# Mutating a nanobody against a Methyloceanibacter DUF5333 protein

The target was the DUF5333 domain-containing protein from Methyloceanibacter.

Target sequence: MRLEARHFGLWGLLVAGAGLMGTQADAAISLAVALKNYYAEYEIVQQCARRSQLTVEDVETAGTAMAAIEKYYFGRDDGLNKAHLKNQAIADKNYSFKILERSGESGFRPYCQMSLNELLRKATEVGTPASTQ

Starting nanobody, numbered sequentially: QVQLVESGGGLVQAGGSLRLSCAASGYTSSILLMGWYRQAPGKERELVAGIVIYGGGTYYADSVKGRFTISRDNAKNTVYLQMNSLKPEDTAVYYCAAGLRFSPGYKYWGQGTQVTVSS

Computed backbone of the complex, before any changes:
């Protein structure tokens, strides 16, 4: 039994069947998935600012971080499909906000701050001259 | 990587109560949802209860509404399932699951804990 991503509605992750995705699976993610996930964090920060949960300054800071992250991943694989990954990231952002609506406004601010912090953390990691990761 | 560890299962008589716990560790900032599934022999795994990590929105399967309560410790990455007025039909392996923020078809699962309700 396997559920496709389109089966994830408002509570899609919780109503999806147990598929063959393993318990506590130890899986390495691809460069494409990793970059897509950071695009999704950036989409979230932008949406958070539209909802007044983050400031314009936060979006500017996130944009600088995202540019550094993007440079890092394209430096590892310049064949990554930017447009495709951004489209997937928008879908992930939309899904996340649909789920958060079940929690009302009390869920948005901590989620928004976490997304900004993750971009900043990763940008610092990839900007360190002694680290390739 | 996220690791989930369940506890609290066991044998209980009909009408009794159990409280399940699920502790998450590892990259817990990737988690958007946590919940409980159950699987009885010969049946598909079914969602029992779930909670949104941010803000605490919940939902329940119709078969458990009013009897089961999911909750989360805000300071911990632990969710609980309080199961009251247990029935023999609640007998199953209960699995904790964590749904991720960005991979909606991808879940982490615990190894499961047996709940057996005797008549």
């Amino acid at each position: 039994m396997r559920l496709e991503a389109r089966h994830f509605g408002l509570w899609g992750l919780l109503v999806a069947g147990a598929g063959l995705m393993g318990t506590q699976a130890d899986a390495a993610i691809s460069l494409a998935v990793a970059l897509k996930n950071y695009y999704a964090e950036y989409e979230i920060v932008q949406q958070c600012a539209r909802r007044s949960q983050l400031t314009v300054e936060d979006v500017e800071t996130a944009g600088t971080a995202m540019a550094a992250i993007e440079k890092y991943y394209f430096g590892r694989d310049d064949g990554l499909n930017k447009a495709h990954l951004k489209n997937q990231a928008i879908a992930d952002k939309n899904y996340s906000f649909k789920i958060l609506e079940r929690s009302g406004e009390s869920g948005f601010r901590p989620y928004c701050q976490m997304s900004l912090n993750e971009l900043l953390r990763k940008a610092t990691e990839v900007g360190t001259p002694a680290s390739t990761q | 990587q996220v690791q989930l560890v369940e506890s609290g299962g066991g044998l209980v008589q009909a009408g009794g109560s159990l409280r399940l716990s699920c502790a998450a560790s590892g990259y817990t900032s990737s988690i958007l949802l946590m919940g409980w599934y159950r699987q009885a022999p010969g049946k598909e795994r079914e969602l029992v209860a779930g909670i949104v990590i941010y803000g605490g929105g919940t939902y329940y399967a119709d078969s458990v509404k009013g009897r089961f309560t999911i909750s989360r410790d805000n300071a911990k990455n632990t969710v609980y399932l309080q199961m009251n007025s247990l029935k023999p039909e609640d007998t199953a392996v209960y699995y904790c699951a964590a749904g991720l923020r960005f991979s909606p078809g991808y879940k982490y699962w615990g190894q499961g804990t047996q709940v057996t309700v005797s008549s």

All structures and binding effects described here were predicted by a model, and none was measured in an experiment.

## p.Gly35Ser and p.Phe102Arg

The first variant, p.Gly35Ser with p.Phe102Arg, ranked far lower than the starting design, our initial incumbent. In the binder's CDR3, Phe102 had rested against target Asn37, Ala40, Glu41, Ile44 and Asp92, while binder Gly35 had no consistent contact. The variant could not be placed reliably. Losing the ring was a plausible cause, but neither mutation was tested alone.

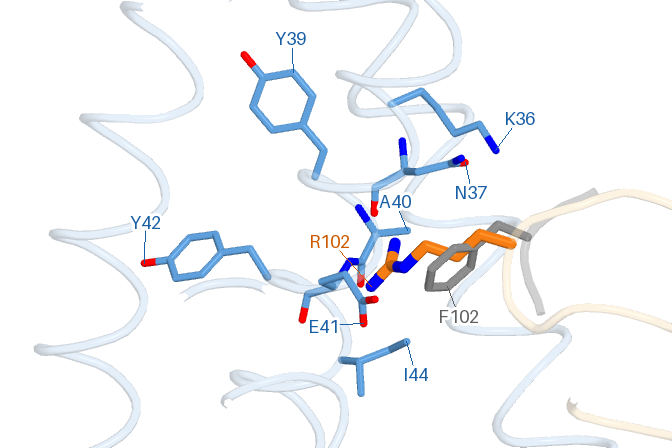
The p.Phe102Arg mutation overlaid on the earlier pose near target Asn37, Glu41 and Ile44, with the old side chain gray, the new orange and target residues blue. In every panel, a dashed line is a polar contact in that particular model; the description keeps to bonds found in a majority of the models.

## p.Phe102Tyr and p.Gly105Arg

Pairing p.Phe102Tyr with p.Gly105Arg gave a variant that ranked higher and became the incumbent. Binder Tyr102 kept the backbone hydrogen bond to target Lys36, though its packing narrowed to Asn37 and Glu41. Binder Gly105 had grazed target Leu13, whereas arginine reached Tyr95, whose ring could suit its long chain and flat charged tip. The pose also shifted, adding CDR1 contacts with target Ser96, Leu100 and Tyr111, so the credit belonged to the pair.

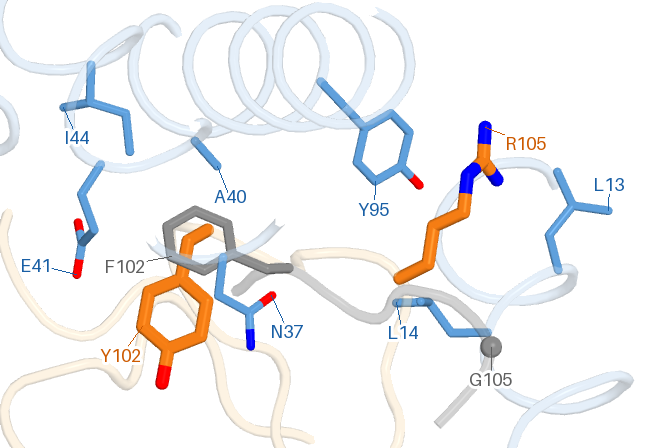
The p.Phe102Tyr and p.Gly105Arg mutations with target Asn37, Glu41 and Tyr95.

## p.Tyr59Arg and p.Tyr106Phe

Next, p.Tyr59Arg with p.Tyr106Phe ranked lower. Binder Tyr59 had only brushed target Arg6 and Trp11, and binder Tyr106 had no regular partner. Both replacements met target Trp11, and the phenylalanine also reached Leu14, but backbone hydrogen bonds from binder Ile31, Leu32 and Tyr54 to target Tyr111 disappeared. A positive charge near target Arg6 may have been unwelcome.

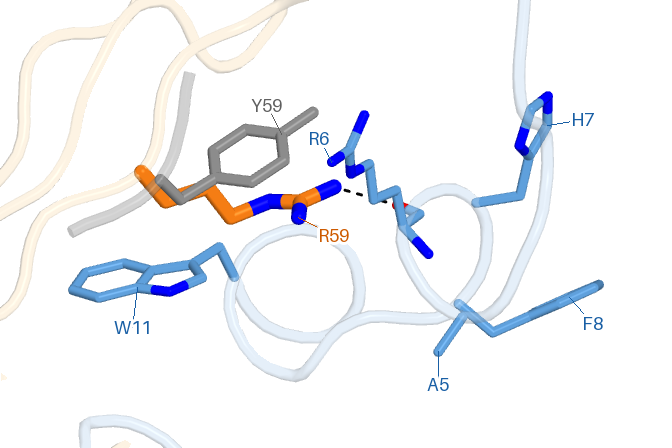
The p.Tyr59Arg mutation beside target Arg6 and Trp11.

## p.Lys107Arg

The conservative p.Lys107Arg ranked about level with the incumbent and was not kept. The binder's lysine had skimmed target Ala18 and Met21, while arginine lay against Leu14 and hydrogen-bonded to its backbone. Those contacts brought no clear predicted benefit.

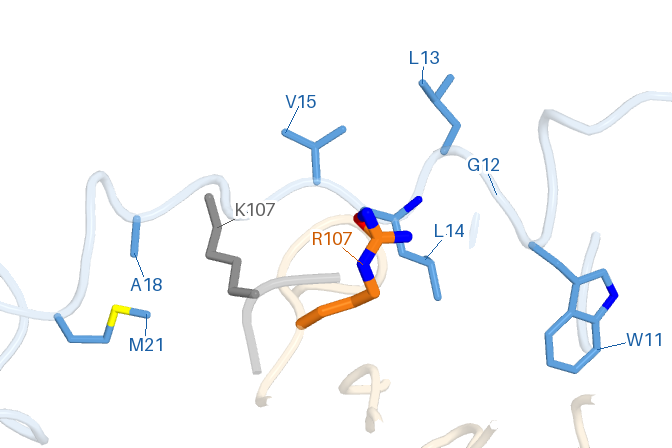
The p.Lys107Arg mutation among target Leu14, Ala18 and Met21.

## p.Ser103Ile and p.Pro104Glu

With p.Ser103Ile and p.Pro104Glu, the design ranked far lower, and no dependable complex emerged. Binder Pro104 had nestled against target Asp92, Tyr95 and Ser96, and binder Ser103 had lightly touched target Lys36, Asn37 and Asp92. Glutamate may have loosened the loop and repelled that aspartate, although the bulkier isoleucine could also have been responsible.

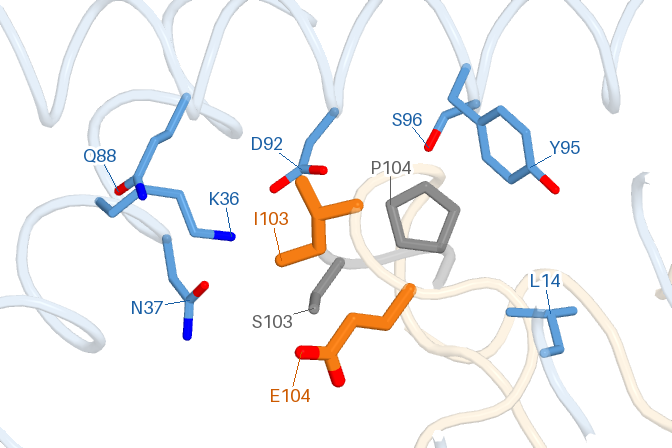
The p.Ser103Ile and p.Pro104Glu mutations overlaid on the earlier pose, with target Lys36, Asp92 and Tyr95.

## p.Thr58Arg

A single CDR2 mutation, p.Thr58Arg, ranked far lower. Binder Thr58 had made no lasting contact with the target, yet arginine left the binding mode uncertain. The contacts did not explain this result.

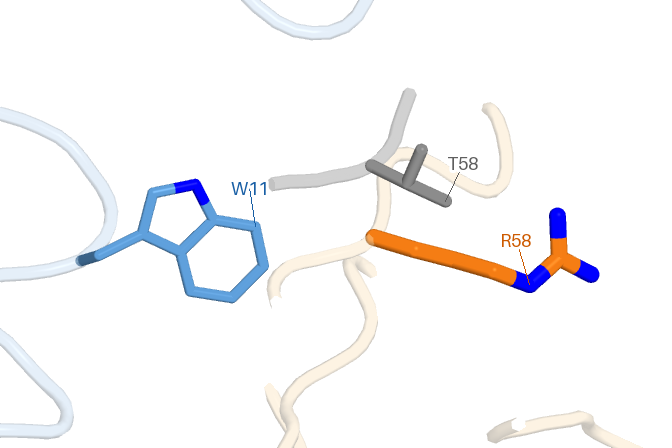
The p.Thr58Arg mutation with target Trp11.

## p.Ser103Arg

The p.Ser103Arg variant ranked lower. Where the binder's small serine had made only glancing contact, arginine leaned on target Asn37 and brought its charge close to Lys36, suggesting repulsion. Elsewhere, packing was gained at target Val15 and Leu100, and the backbone hydrogen bonds to Tyr111 were lost.

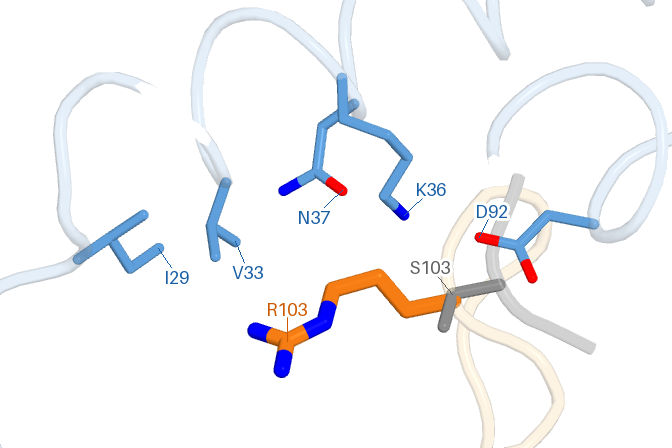
The p.Ser103Arg mutation near target Lys36, Asn37 and Asp92.

## p.Leu33Val and p.Arg101Phe

Together, p.Leu33Val and p.Arg101Phe ranked far lower and yielded no trustworthy pose. Binder Arg101 had formed a salt bridge with target Glu41 and hydrogen bonds with Ser96 and Ser115, while lying along Ile44, Tyr111 and Met114. Phenylalanine offered neither charge nor side-chain hydrogen bonding. Shortening binder Leu33 may also have cost contact with target Trp11, Leu14 and Ile99.

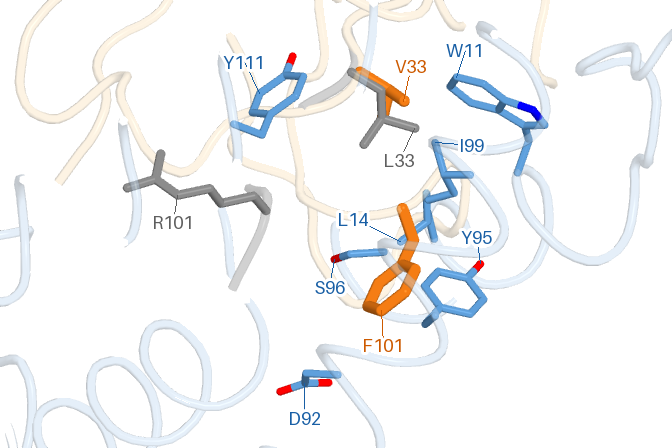
The p.Leu33Val and p.Arg101Phe mutations overlaid on the earlier pose, with target Trp11, Ile99 and Tyr111.

## p.Tyr59Asp

On its own, p.Tyr59Asp ranked higher and was carried forward. The binder's tyrosine had scarcely met target Arg6 and Trp11, but aspartate sat against Leu10 and Trp11. Farther off, binder Arg105 gained a salt bridge with target Asp92. A short acidic side chain apparently suited position 59 better than a long basic one. The backbone hydrogen bonds to target Tyr111 vanished here too, so their loss alone was a weak explanation for the earlier declines.

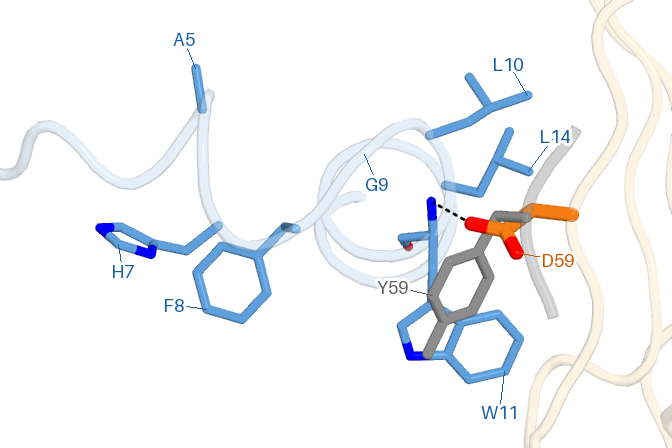
The p.Tyr59Asp mutation beside target Leu10 and Trp11.

## p.Arg105Tyr

Against the new incumbent, p.Arg105Tyr ranked far lower. Binder Arg105 had paired with target Asp92 and rested on Tyr95, whereas tyrosine merely grazed Gly17. The pose moved, separating binder Pro104 from target Ser96 and binder Trp109 from target Gly22. Arginine's reach and charge probably helped seat the loop.

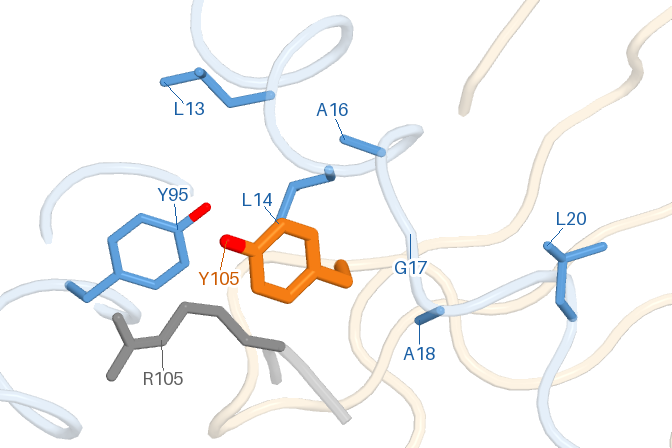
The p.Arg105Tyr mutation with target Gly17, Leu20 and Tyr95.

## p.Gly55Leu

Introducing p.Gly55Leu left the design ranked lower. Binder Gly55 had hovered by target Ser103, Ser106 and Gly107, and leucine pressed against the first and last of these. The added contacts did not account for the decline. Perhaps CDR2 needed glycine's flexibility, or this serine-rich patch offered little to a greasy side chain.

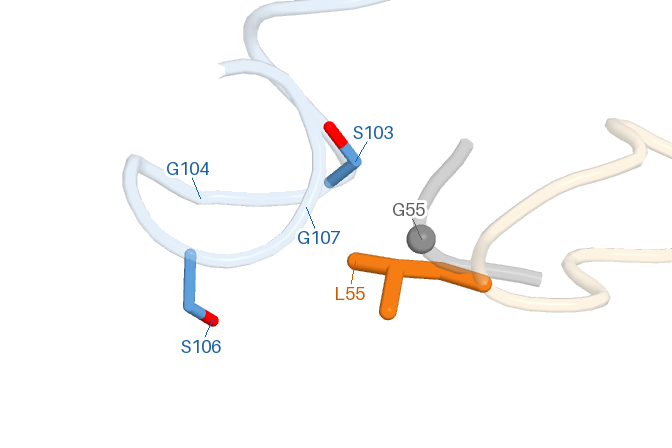
The p.Gly55Leu mutation near target Ser103, Ser106 and Gly107.

## p.Arg101Asp and p.Ser103Gly

The variant carrying p.Arg101Asp and p.Ser103Gly ranked far lower, with no convincing placement. At binder position 101, aspartate reversed the charge facing target Glu41 and was probably too short to reach Ser115. Binder Ser103 had little contact to lose, though glycine might have made CDR3 floppier.

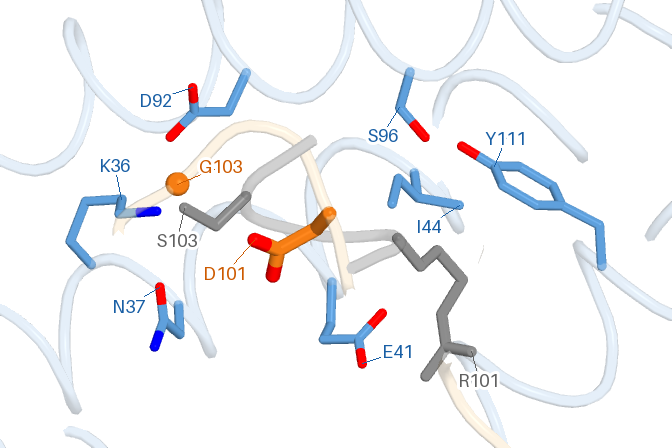
The p.Arg101Asp and p.Ser103Gly mutations overlaid on the earlier pose, with target Lys36, Glu41 and Tyr111.

## p.Leu32Met and p.Arg101Tyr

Combining p.Leu32Met and p.Arg101Tyr also ranked far lower and left the pose unresolved. Tyrosine could donate a hydrogen bond but could not replace the salt bridge to target Glu41. Binder Leu32 had fitted against target Ser96, Ile99 and Tyr111, so methionine may have added a disturbance of its own.

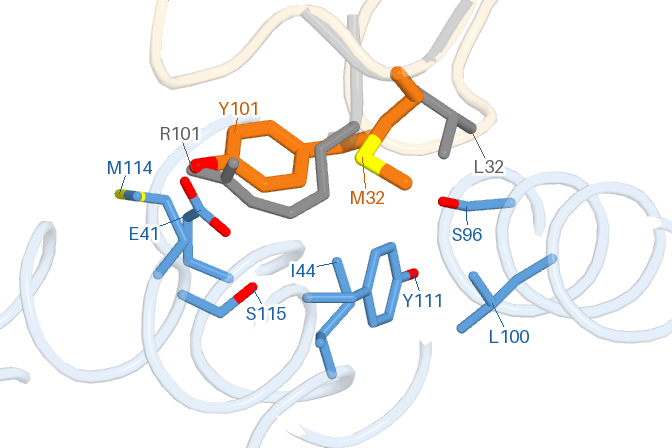
The p.Leu32Met and p.Arg101Tyr mutations overlaid on the earlier pose, with target Glu41, Ser96 and Tyr111.

## p.Tyr106Phe and p.Lys107Arg

Two earlier mutations, p.Tyr106Phe and p.Lys107Arg, returned as a pair, ranked higher and gave the next incumbent. Binder position 106, previously without a stable partner, now met target Leu14, a natural match for a nonpolar ring. Position 107 traded faint contacts with target Leu14, Gly17 and Gly22 for an equally faint one with Gln24.

Binder Arg105 gained target Gly17 but lost its bridge to Asp92, which therefore seemed dispensable. Phenylalanine looked the likelier contributor, since p.Lys107Arg had been neutral in an earlier background, but no variant isolated it.

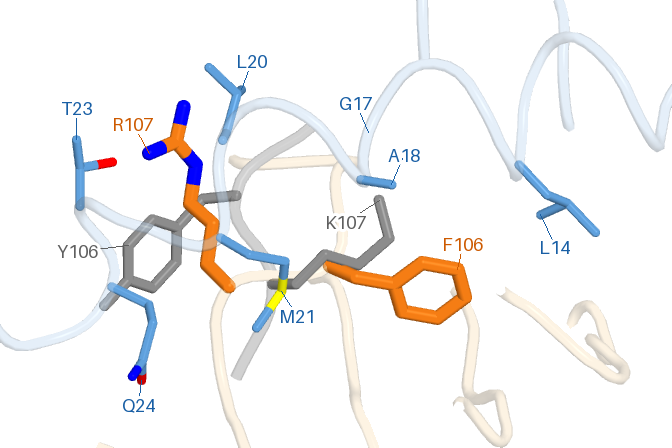
The p.Tyr106Phe and p.Lys107Arg mutations with target Leu14, Gly17 and Gln24.

## p.Val52Ile and p.Arg101Asp

When p.Val52Ile accompanied p.Arg101Asp, the variant ranked far lower and had no well-defined pose. Binder Val52 had sat against target Leu10, Ile99 and Ser103, where extra bulk might have crowded it. Suspicion again fell mainly on replacing the positive partner of target Glu41 with an acid.

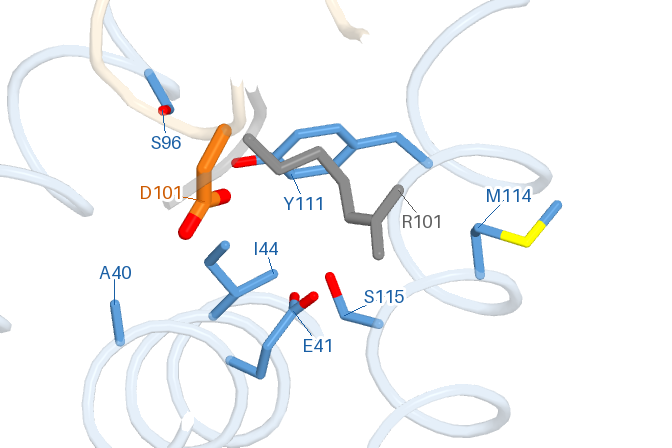
The p.Arg101Asp mutation overlaid on the earlier pose near target Glu41, Tyr111 and Ser115.

## p.Leu32Phe and p.Tyr102Arg

The p.Leu32Phe and p.Tyr102Arg variant ranked far lower, and its position on the target was uncertain. Arginine removed the binder's ring from target Asn37 and Glu41, while phenylalanine may have overfilled leucine's space by Ser96, Ile99 and Tyr111. Both variants with arginine at 102 thus fared poorly despite the nearby glutamate, though each carried another mutation.

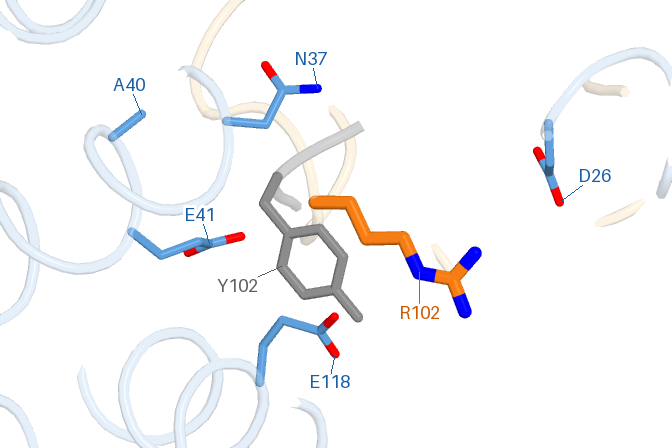
The p.Tyr102Arg mutation with target Asn37, Ala40 and Glu41.

## The resulting design and its interface

The best design carried p.Tyr59Asp, p.Phe102Tyr, p.Gly105Arg, p.Tyr106Phe and p.Lys107Arg. It ranked far higher than the start, with a confidently predicted interface.

Final sequence: QVQLVESGGGLVQAGGSLRLSCAASGYTSSILLMGWYRQAPGKERELVAGIVIYGGGTDYADSVKGRFTISRDNAKNTVYLQMNSLKPEDTAVYYCAAGLRYSPRFRYWGQGTQVTVSS

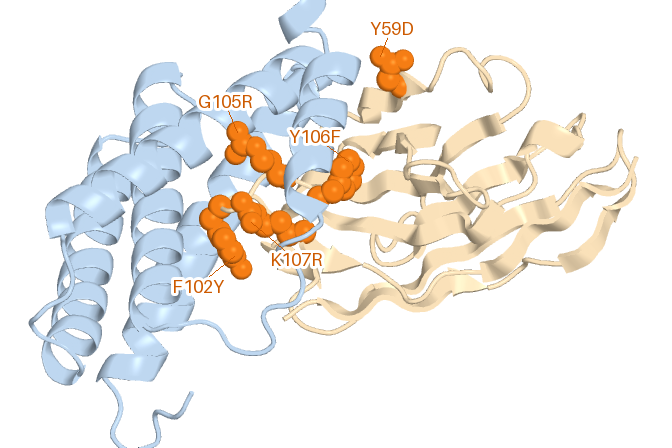
The final complex, with the target pale blue, the binder pale orange and side chains differing from the start as orange spheres.

So what did this target want? The predictions favored a CDR3 with Arg101 reaching target Glu41 and Ser115, an aromatic ring at 102, a small residue at 103, and Pro104 and Arg105 against target Tyr95. Support for positions 101, 102 and 104 came from contacts and paired mutations, whereas 103 and 105 were also tested singly.

Around that loop, they favored keeping the binder's aliphatic Leu32, Leu33 and Val52 against target Ile99, with a short acid at 59 beside target Trp11 and, less certainly, a nonpolar ring at 106 on target Leu14. They disfavored every tested replacement of binder Arg101, along with arginine at 58, 102 or 103, leucine at 55 and tyrosine at 105. Extra contacts alone were no guarantee of stronger predicted binding.